# Designing a nanobody against a MoaD/ThiS family protein

How does a binder cover a greasy patch when charges and polar groups line its rim? That is the problem posed by this site on a MoaD/ThiS family protein from the TACK group of archaea. Every structure and outcome here is computed, with binding judged from modelled complexes and never measured.

Target sequence (possibly one domain of the protein): MKEIKVRIYPDLKNVMVIEVNTLSVKEVLETLKDVLKLQGQYVIVKNGKILGDEEYISNHDEITLVPVIEGG

Starting nanobody: QVQLVESGGGSVQAGGSLRLSCVASGDISSVDTMGWFRQAPGKEREGVAALNTDSGIKYYADSVKGRFTVSLDNAKNTVYLQMNSLKPEDTALYYCAAIDKDSNFVYYAESVSYWGQGTQVTVSA

Backbone model:
Amino acid sequence: MKEIKVRIYPDLKNVMVIEVNTLSVKEVLETLKDVLKLQGQYVIVKNGKILGDEEYISNHDEITLVPVIEGG
Amino acid sequence: QVQLVESGGGSVQAGGSLRLSCVASGDISSVDTMGWFRQAPGKEREGVAALNTDSGIKYYADSVKGRFTVSLDNAKNTVYLQMNSLKPEDTALYYCAAIDKDSNFVYYAESVSYWGQGTQVTVSA
């Protein structure tokens, strides 16, 4: 079993520990959107860097979900 | 309408264990997340642990991970919170929560569709 620590911008003090089946960025984003009922698009930020869909997170990593704001 | 009834609260010394139960009844077909929040005196109600009933995925507050376990008995419509290695700072009123499929962002109390009445947990040093 794998787990990650998740914060959701802008609430950076509130850390959740979520059990996940995969560490692929793409699949983690899909899982978190579904489980946490997030609206819109998000990116994963780790250590100040936006991670791409083809990248992987490490077990026990702490990540931040940041909403993607699209202009008109 | 969904009704949630908690039980299992009580007083225990630090290091001890308690198991909370929450029985759900009524029309639960719209609910896909069940879990626990807690509120200590003078503090806001905060999320403790929850699970998605379809996927089985669980999530926890960082402060309780490794000590608390949330689980579901589908046959009894009962969600449990196993609390081990209890600390005085775990003292709070613990609420069962159920969240509808169409709610937004389930971590905050504002997203909760149904609340139980609460069960007190007191942990003495």

Residues are numbered sequentially along each chain, without an antibody numbering scheme. The target's patch includes Ile8, Met16, Ile18, Val35 and Leu36, with Asp11, Asn14 and Lys37 on nearby loops. Each design makes one mutation in the current lead, initially the starting nanobody, and is compared with that lead.

## CDR1 and the first part of CDR3

Problem. The binder's Asp100, in CDR3, only grazes target Lys37. Is the target predicted to be bound less tightly after p.Asp100Leu?

Solution. Yes, less tightly. Leucine finds no lasting contact, and binder Lys101 and Phe105 lose their backbone hydrogen bonds to Lys37. A greasy side chain here may disturb the loop's position beside that positive charge.

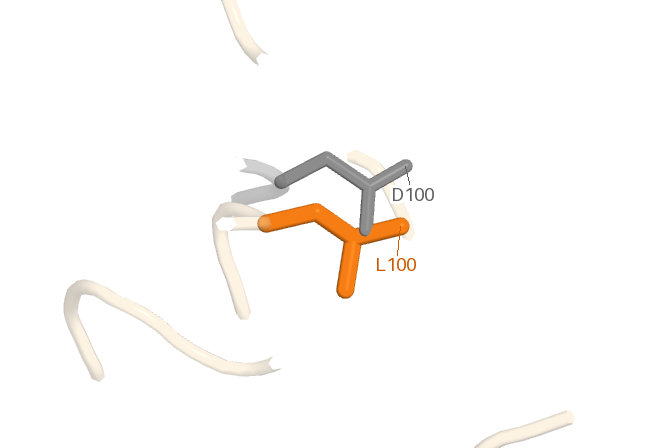
Close-up of p.Asp100Leu, with the old side chain gray and the new one orange; target residues are blue in close-ups, but none is near enough to appear here. In every panel, a dashed line is a polar contact in that particular model; the discussion ignores those that don't recur across predictions.

Problem. The binder's Ile28, in CDR1, has no stable contact with the target. What is the expected binding outcome of p.Ile28Leu?

Solution. Probably unchanged binding. Leucine also stays clear of the target, so exchanging these isomers likely matters little.

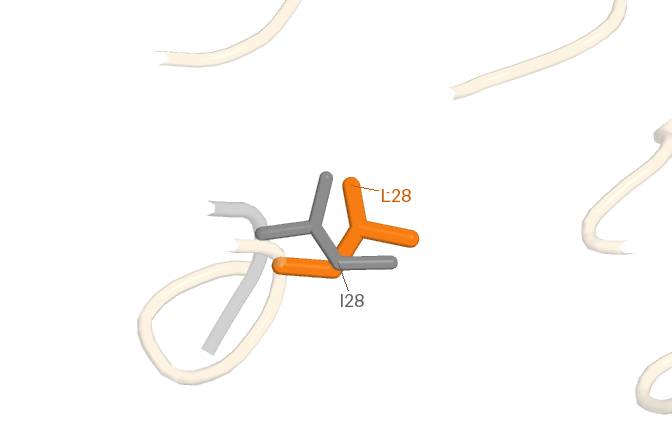
Close-up of p.Ile28Leu, with no target residue in range.

Problem. The binder's Lys101, in CDR3, hydrogen-bonds through its backbone to target Lys37. Should we expect p.Lys101Arg to leave binding intact, or change it?

Solution. Leave it intact, by the prediction. Arginine keeps both the charge and the backbone bond, which presumably explains the tolerance.

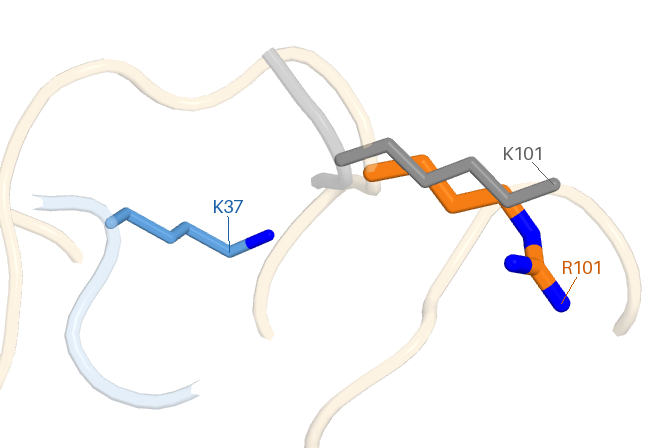
Close-up of p.Lys101Arg with target Lys37.

## The hydrophobic patch and its rim

Problem. The binder's Tyr107, in CDR3, rests against target Asn14 and Met16. What's the verdict on p.Tyr107Phe?

Solution. Unfavourable, with weaker predicted binding. Phenylalanine keeps Met16 but loses Asn14, although binder Tyr108 now touches that residue. The missing hydroxyl probably helped the ring reach and suit this polar neighbour.

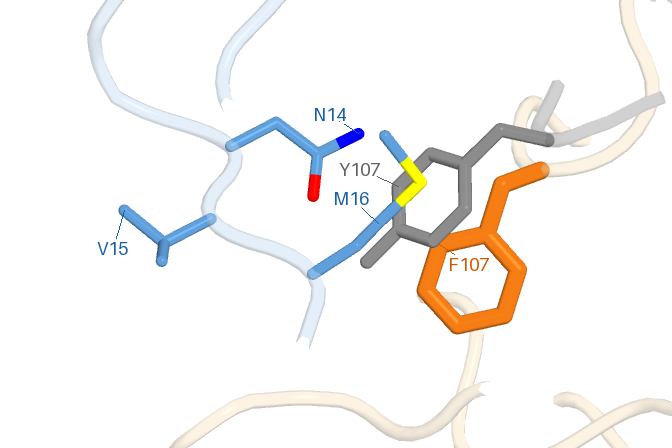
Close-up of p.Tyr107Phe with target Asn14, Val15 and Met16.

Problem. The binder's Val106, in CDR3, lies against target Leu36 and Lys37 and shares a backbone hydrogen bond with Leu36. Is p.Val106Pro an upgrade?

Solution. Yes, a predicted upgrade, and this design becomes the current lead. Proline still touches both residues but, having no backbone NH, gives up the hydrogen bond. Binder Phe105 also loses its bond to Lys37, and binder Tyr59 its contact with Leu36. The contacts therefore don't explain the gain; perhaps proline's ring holds the loop in its bound shape.

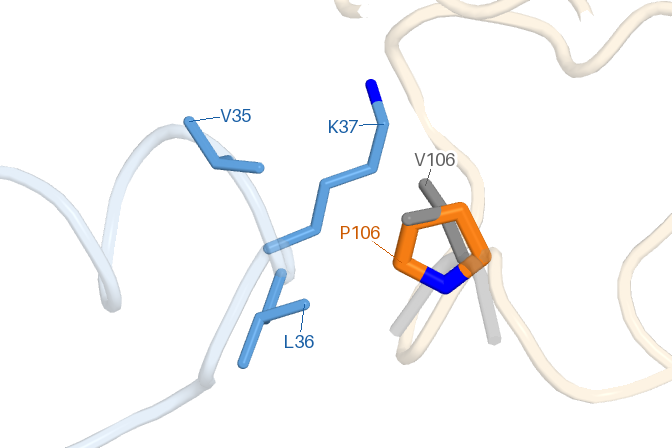
Close-up of p.Val106Pro with target Val35, Leu36 and Lys37.

Problem. The binder's Tyr108, in CDR3, leans on target Asp11 and hydrogen-bonds to it. Is the target predicted to be bound less tightly after p.Tyr108Phe?

Solution. Yes, much less tightly. Phenylalanine merely brushes Asp11 and Asn14. Only a hydroxyl has been removed, so its bond to the carboxylate appears to anchor this edge.

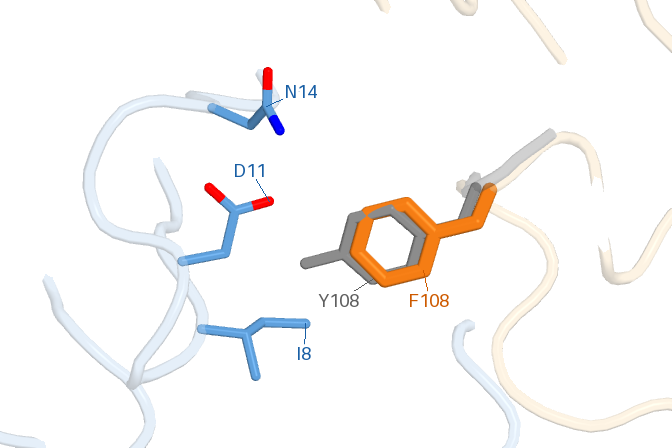
Close-up of p.Tyr108Phe with target Ile8, Asp11 and Asn14.

Problem. The binder's Tyr59, in CDR2, covers target Ile18 and Val35. What is the expected binding outcome of p.Tyr59Ile?

Solution. Probably unchanged binding. Isoleucine keeps Ile18 and trades Val35 for Met16. This greasy spot seems to accept either aromatic or aliphatic cover. The current lead keeps its tyrosine.

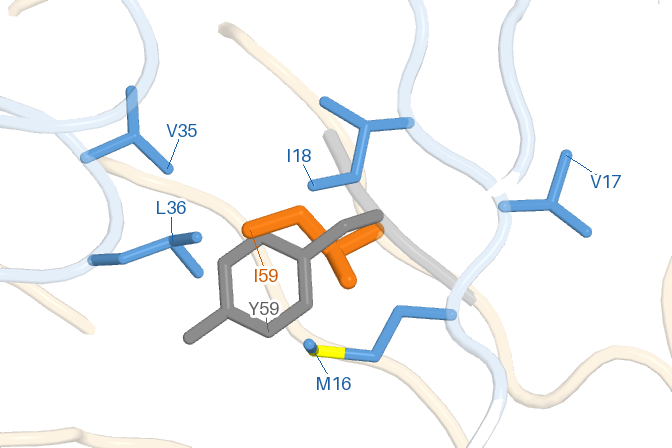
Close-up of p.Tyr59Ile with target Met16, Val17, Ile18, Val35 and Leu36.

## The loops bearing Lys37 and Asn14

Problem. The binder's Thr33, in CDR1, makes glancing contact with target Lys37. Should we expect p.Thr33Asp to leave binding intact, or change it?

Solution. Change it, much for the worse in the model. Aspartate forms a salt bridge with Lys37, while binder Lys101 loses its bond to that lysine. Binder Asp32 already pairs with Lys37, so a second acid may cost more in repulsion and lost hydration than it earns.

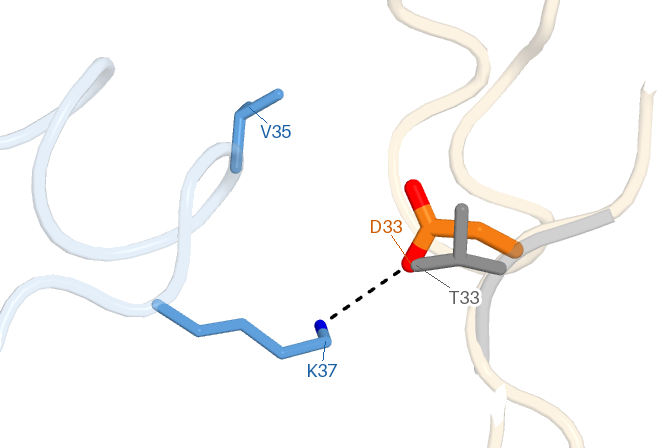
Close-up of p.Thr33Asp with target Val35 and Lys37.

Problem. In the current lead, binder Tyr107 still spans target Asn14 and Met16. What's the verdict on p.Tyr107Ser?

Solution. Strongly unfavourable, with far weaker predicted binding. Serine holds neither residue, and other CDR3 contacts fall away, including that of binder Phe105 with target Ile8. A hydroxyl without a large ring to carry it seems unable to fill the space.

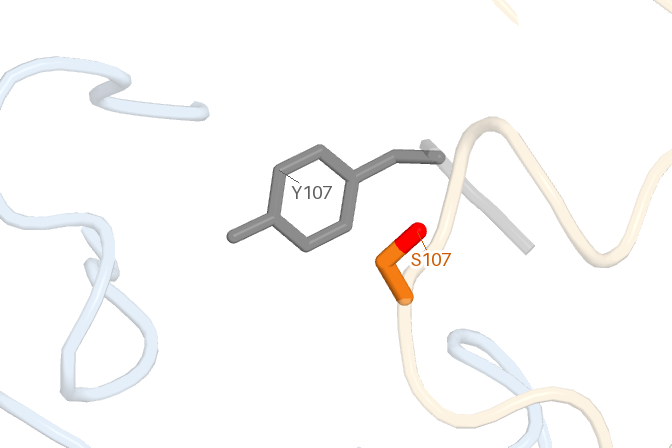
Close-up of p.Tyr107Ser, with the old binder laid onto the new pose and no target residue in range.

Problem. The binder's Ser103, in CDR3, just skims target Lys37. Is p.Ser103Pro an upgrade?

Solution. No, a large predicted downgrade. The complex cannot be modelled with confidence, so there are no trustworthy contacts to interpret. Proline may forbid a backbone shape that the loop needs at this position.

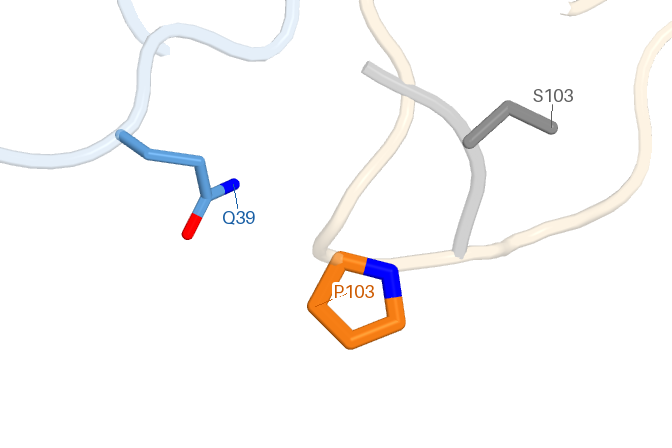
Close-up of p.Ser103Pro laid onto the earlier design's pose, with target Gln39.

Problem. The binder's Asn104, in CDR3, touches and hydrogen-bonds to target Gln39. Is the target predicted to be bound less tightly after p.Asn104Gln?

Solution. No, about equally tightly. Glutamine keeps both interactions, and a backbone bond to Lys37 passes from binder Lys101 to Asp100. There appears to be room for either amide.

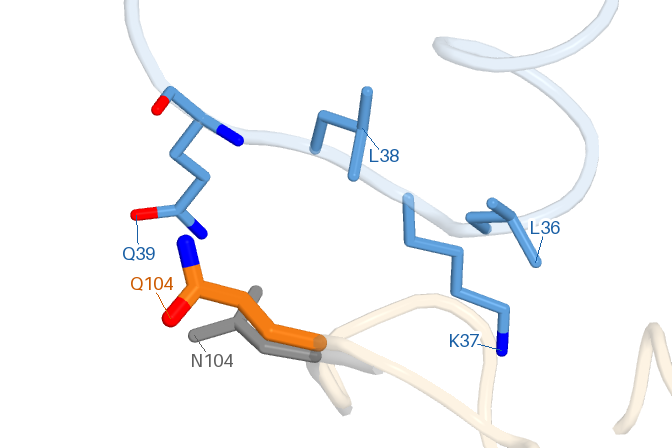
Close-up of p.Asn104Gln with target Leu36, Lys37, Leu38 and Gln39.

Problem. The binder's Asp32, in CDR1, forms a salt bridge with target Lys37. What is the expected binding outcome of p.Asp32Trp?

Solution. Probably greatly diminished binding. Tryptophan lies against target Asp34 and Lys37 and hydrogen-bonds to the Asp34 backbone. These new contacts apparently cannot replace the charge pair.

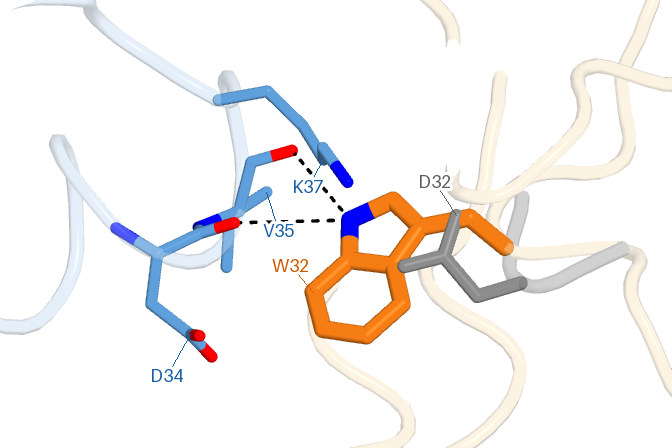
Close-up of p.Asp32Trp with target Asp34, Val35 and Lys37.

Problem. The binder's Ile99, in CDR3, is only marginally in contact with target Lys37. Should we expect p.Ile99Asp to leave binding intact, or change it?

Solution. Change it, for the worse in the model. Aspartate gains a salt bridge to Lys37, and binder Phe105 loses its backbone bond to target Leu36. As at position 33, an extra acid may crowd a lysine that already has a partner. Losing isoleucine could also loosen the loop's own packing.

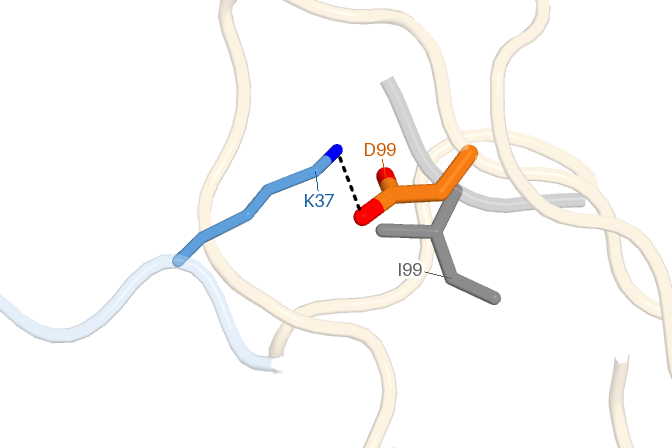
Close-up of p.Ile99Asp with target Lys37.

Problem. Binder Tyr107 sits between polar Asn14 and nonpolar Met16 on the target. What's the verdict on p.Tyr107Trp?

Solution. Favourable: predicted binding improves, and this design, which retains Pro106, becomes the current lead. Tryptophan keeps Met16 and hydrogen-bonds to Asn14. Binder Asn52, Tyr59 and Phe105 gain contacts with target Val35, Leu36 and Met16 respectively, while binder Asn104 lets go of Gln39. Together with the phenylalanine and serine results, this suggests that the position needs a large ring bearing a polar group.

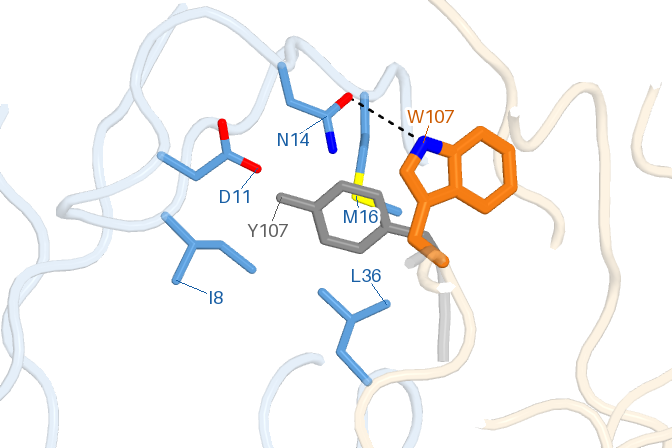
Close-up of p.Tyr107Trp with target Ile8, Asp11, Asn14, Met16 and Leu36.

Problem. Binder Asp100 remains on the fringe of target Lys37. Is p.Asp100Glu an upgrade?

Solution. No, more of a sidegrade in predicted binding. Glutamate is just as peripheral. Since leucine fared worse here, charge or polarity seems to matter more than length.

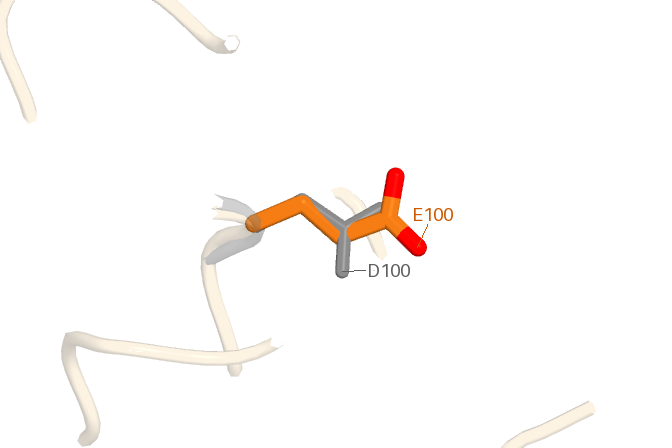
Close-up of p.Asp100Glu, with no target residue in range.

Problem. Binder Asp32 still holds its salt bridge to target Lys37. Is the target predicted to be bound less tightly after p.Asp32Asn?

Solution. Yes, far less tightly. Asparagine offers Lys37 only a hydrogen bond, and binder Tyr59 and Phe105 slip off target Met16. With the shape nearly preserved, the missing negative charge is the likely cause, as it is for tryptophan.

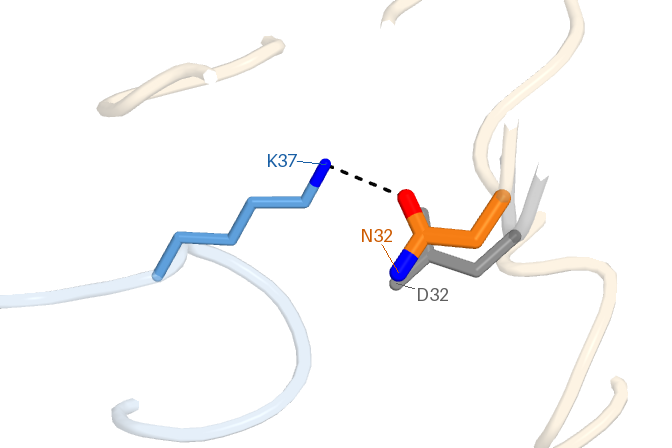
Close-up of p.Asp32Asn with target Lys37.

## The whole interface

The best design carries p.Val106Pro and p.Tyr107Trp. It is predicted to bind far better than the starting nanobody, and its interface is modelled with confidence.

Final sequence: QVQLVESGGGSVQAGGSLRLSCVASGDISSVDTMGWFRQAPGKEREGVAALNTDSGIKYYADSVKGRFTVSLDNAKNTVYLQMNSLKPEDTALYYCAAIDKDSNFPWYAESVSYWGQGTQVTVSA

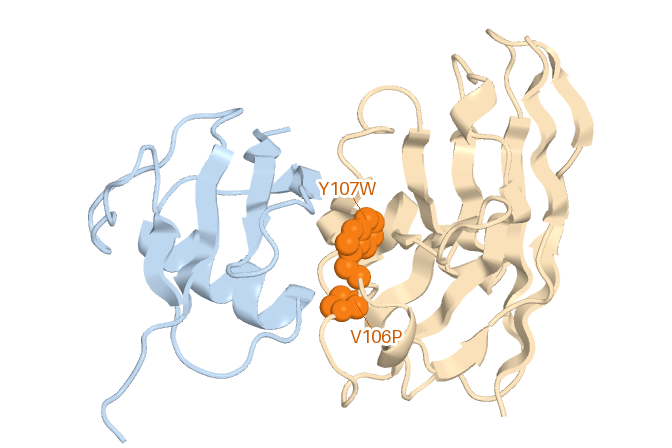
The final complex, with the target pale blue, the binder pale orange and the side chains that differ from the start as orange spheres.

The predictions favour hydrophobic cover over the target's patch, supplied by binder Phe105, Pro106 and a tyrosine or isoleucine at 59. At the rim they favour specific partners: an acid at 32 for target Lys37, a hydroxyl-bearing ring at 108 for Asp11, and tryptophan at 107 for Asn14 and Met16.

The modelled interface also rests on positions that were never mutated. Binder Lys58, Tyr60 and Asp62 pair their backbones with target Glu19, Val17 and Val15. Binder Asp62 also forms a salt bridge with target Lys5, as binder Lys65 does with Glu3 and Glu19.

Conservative swaps at 28, 100, 101 and 104 make little predicted difference. The predictions disfavour neutralising Asp32, adding acids at 33 or 99, placing leucine at 100 or proline at 103, shrinking residue 107, and stripping the polar group from the ring at 107 or 108.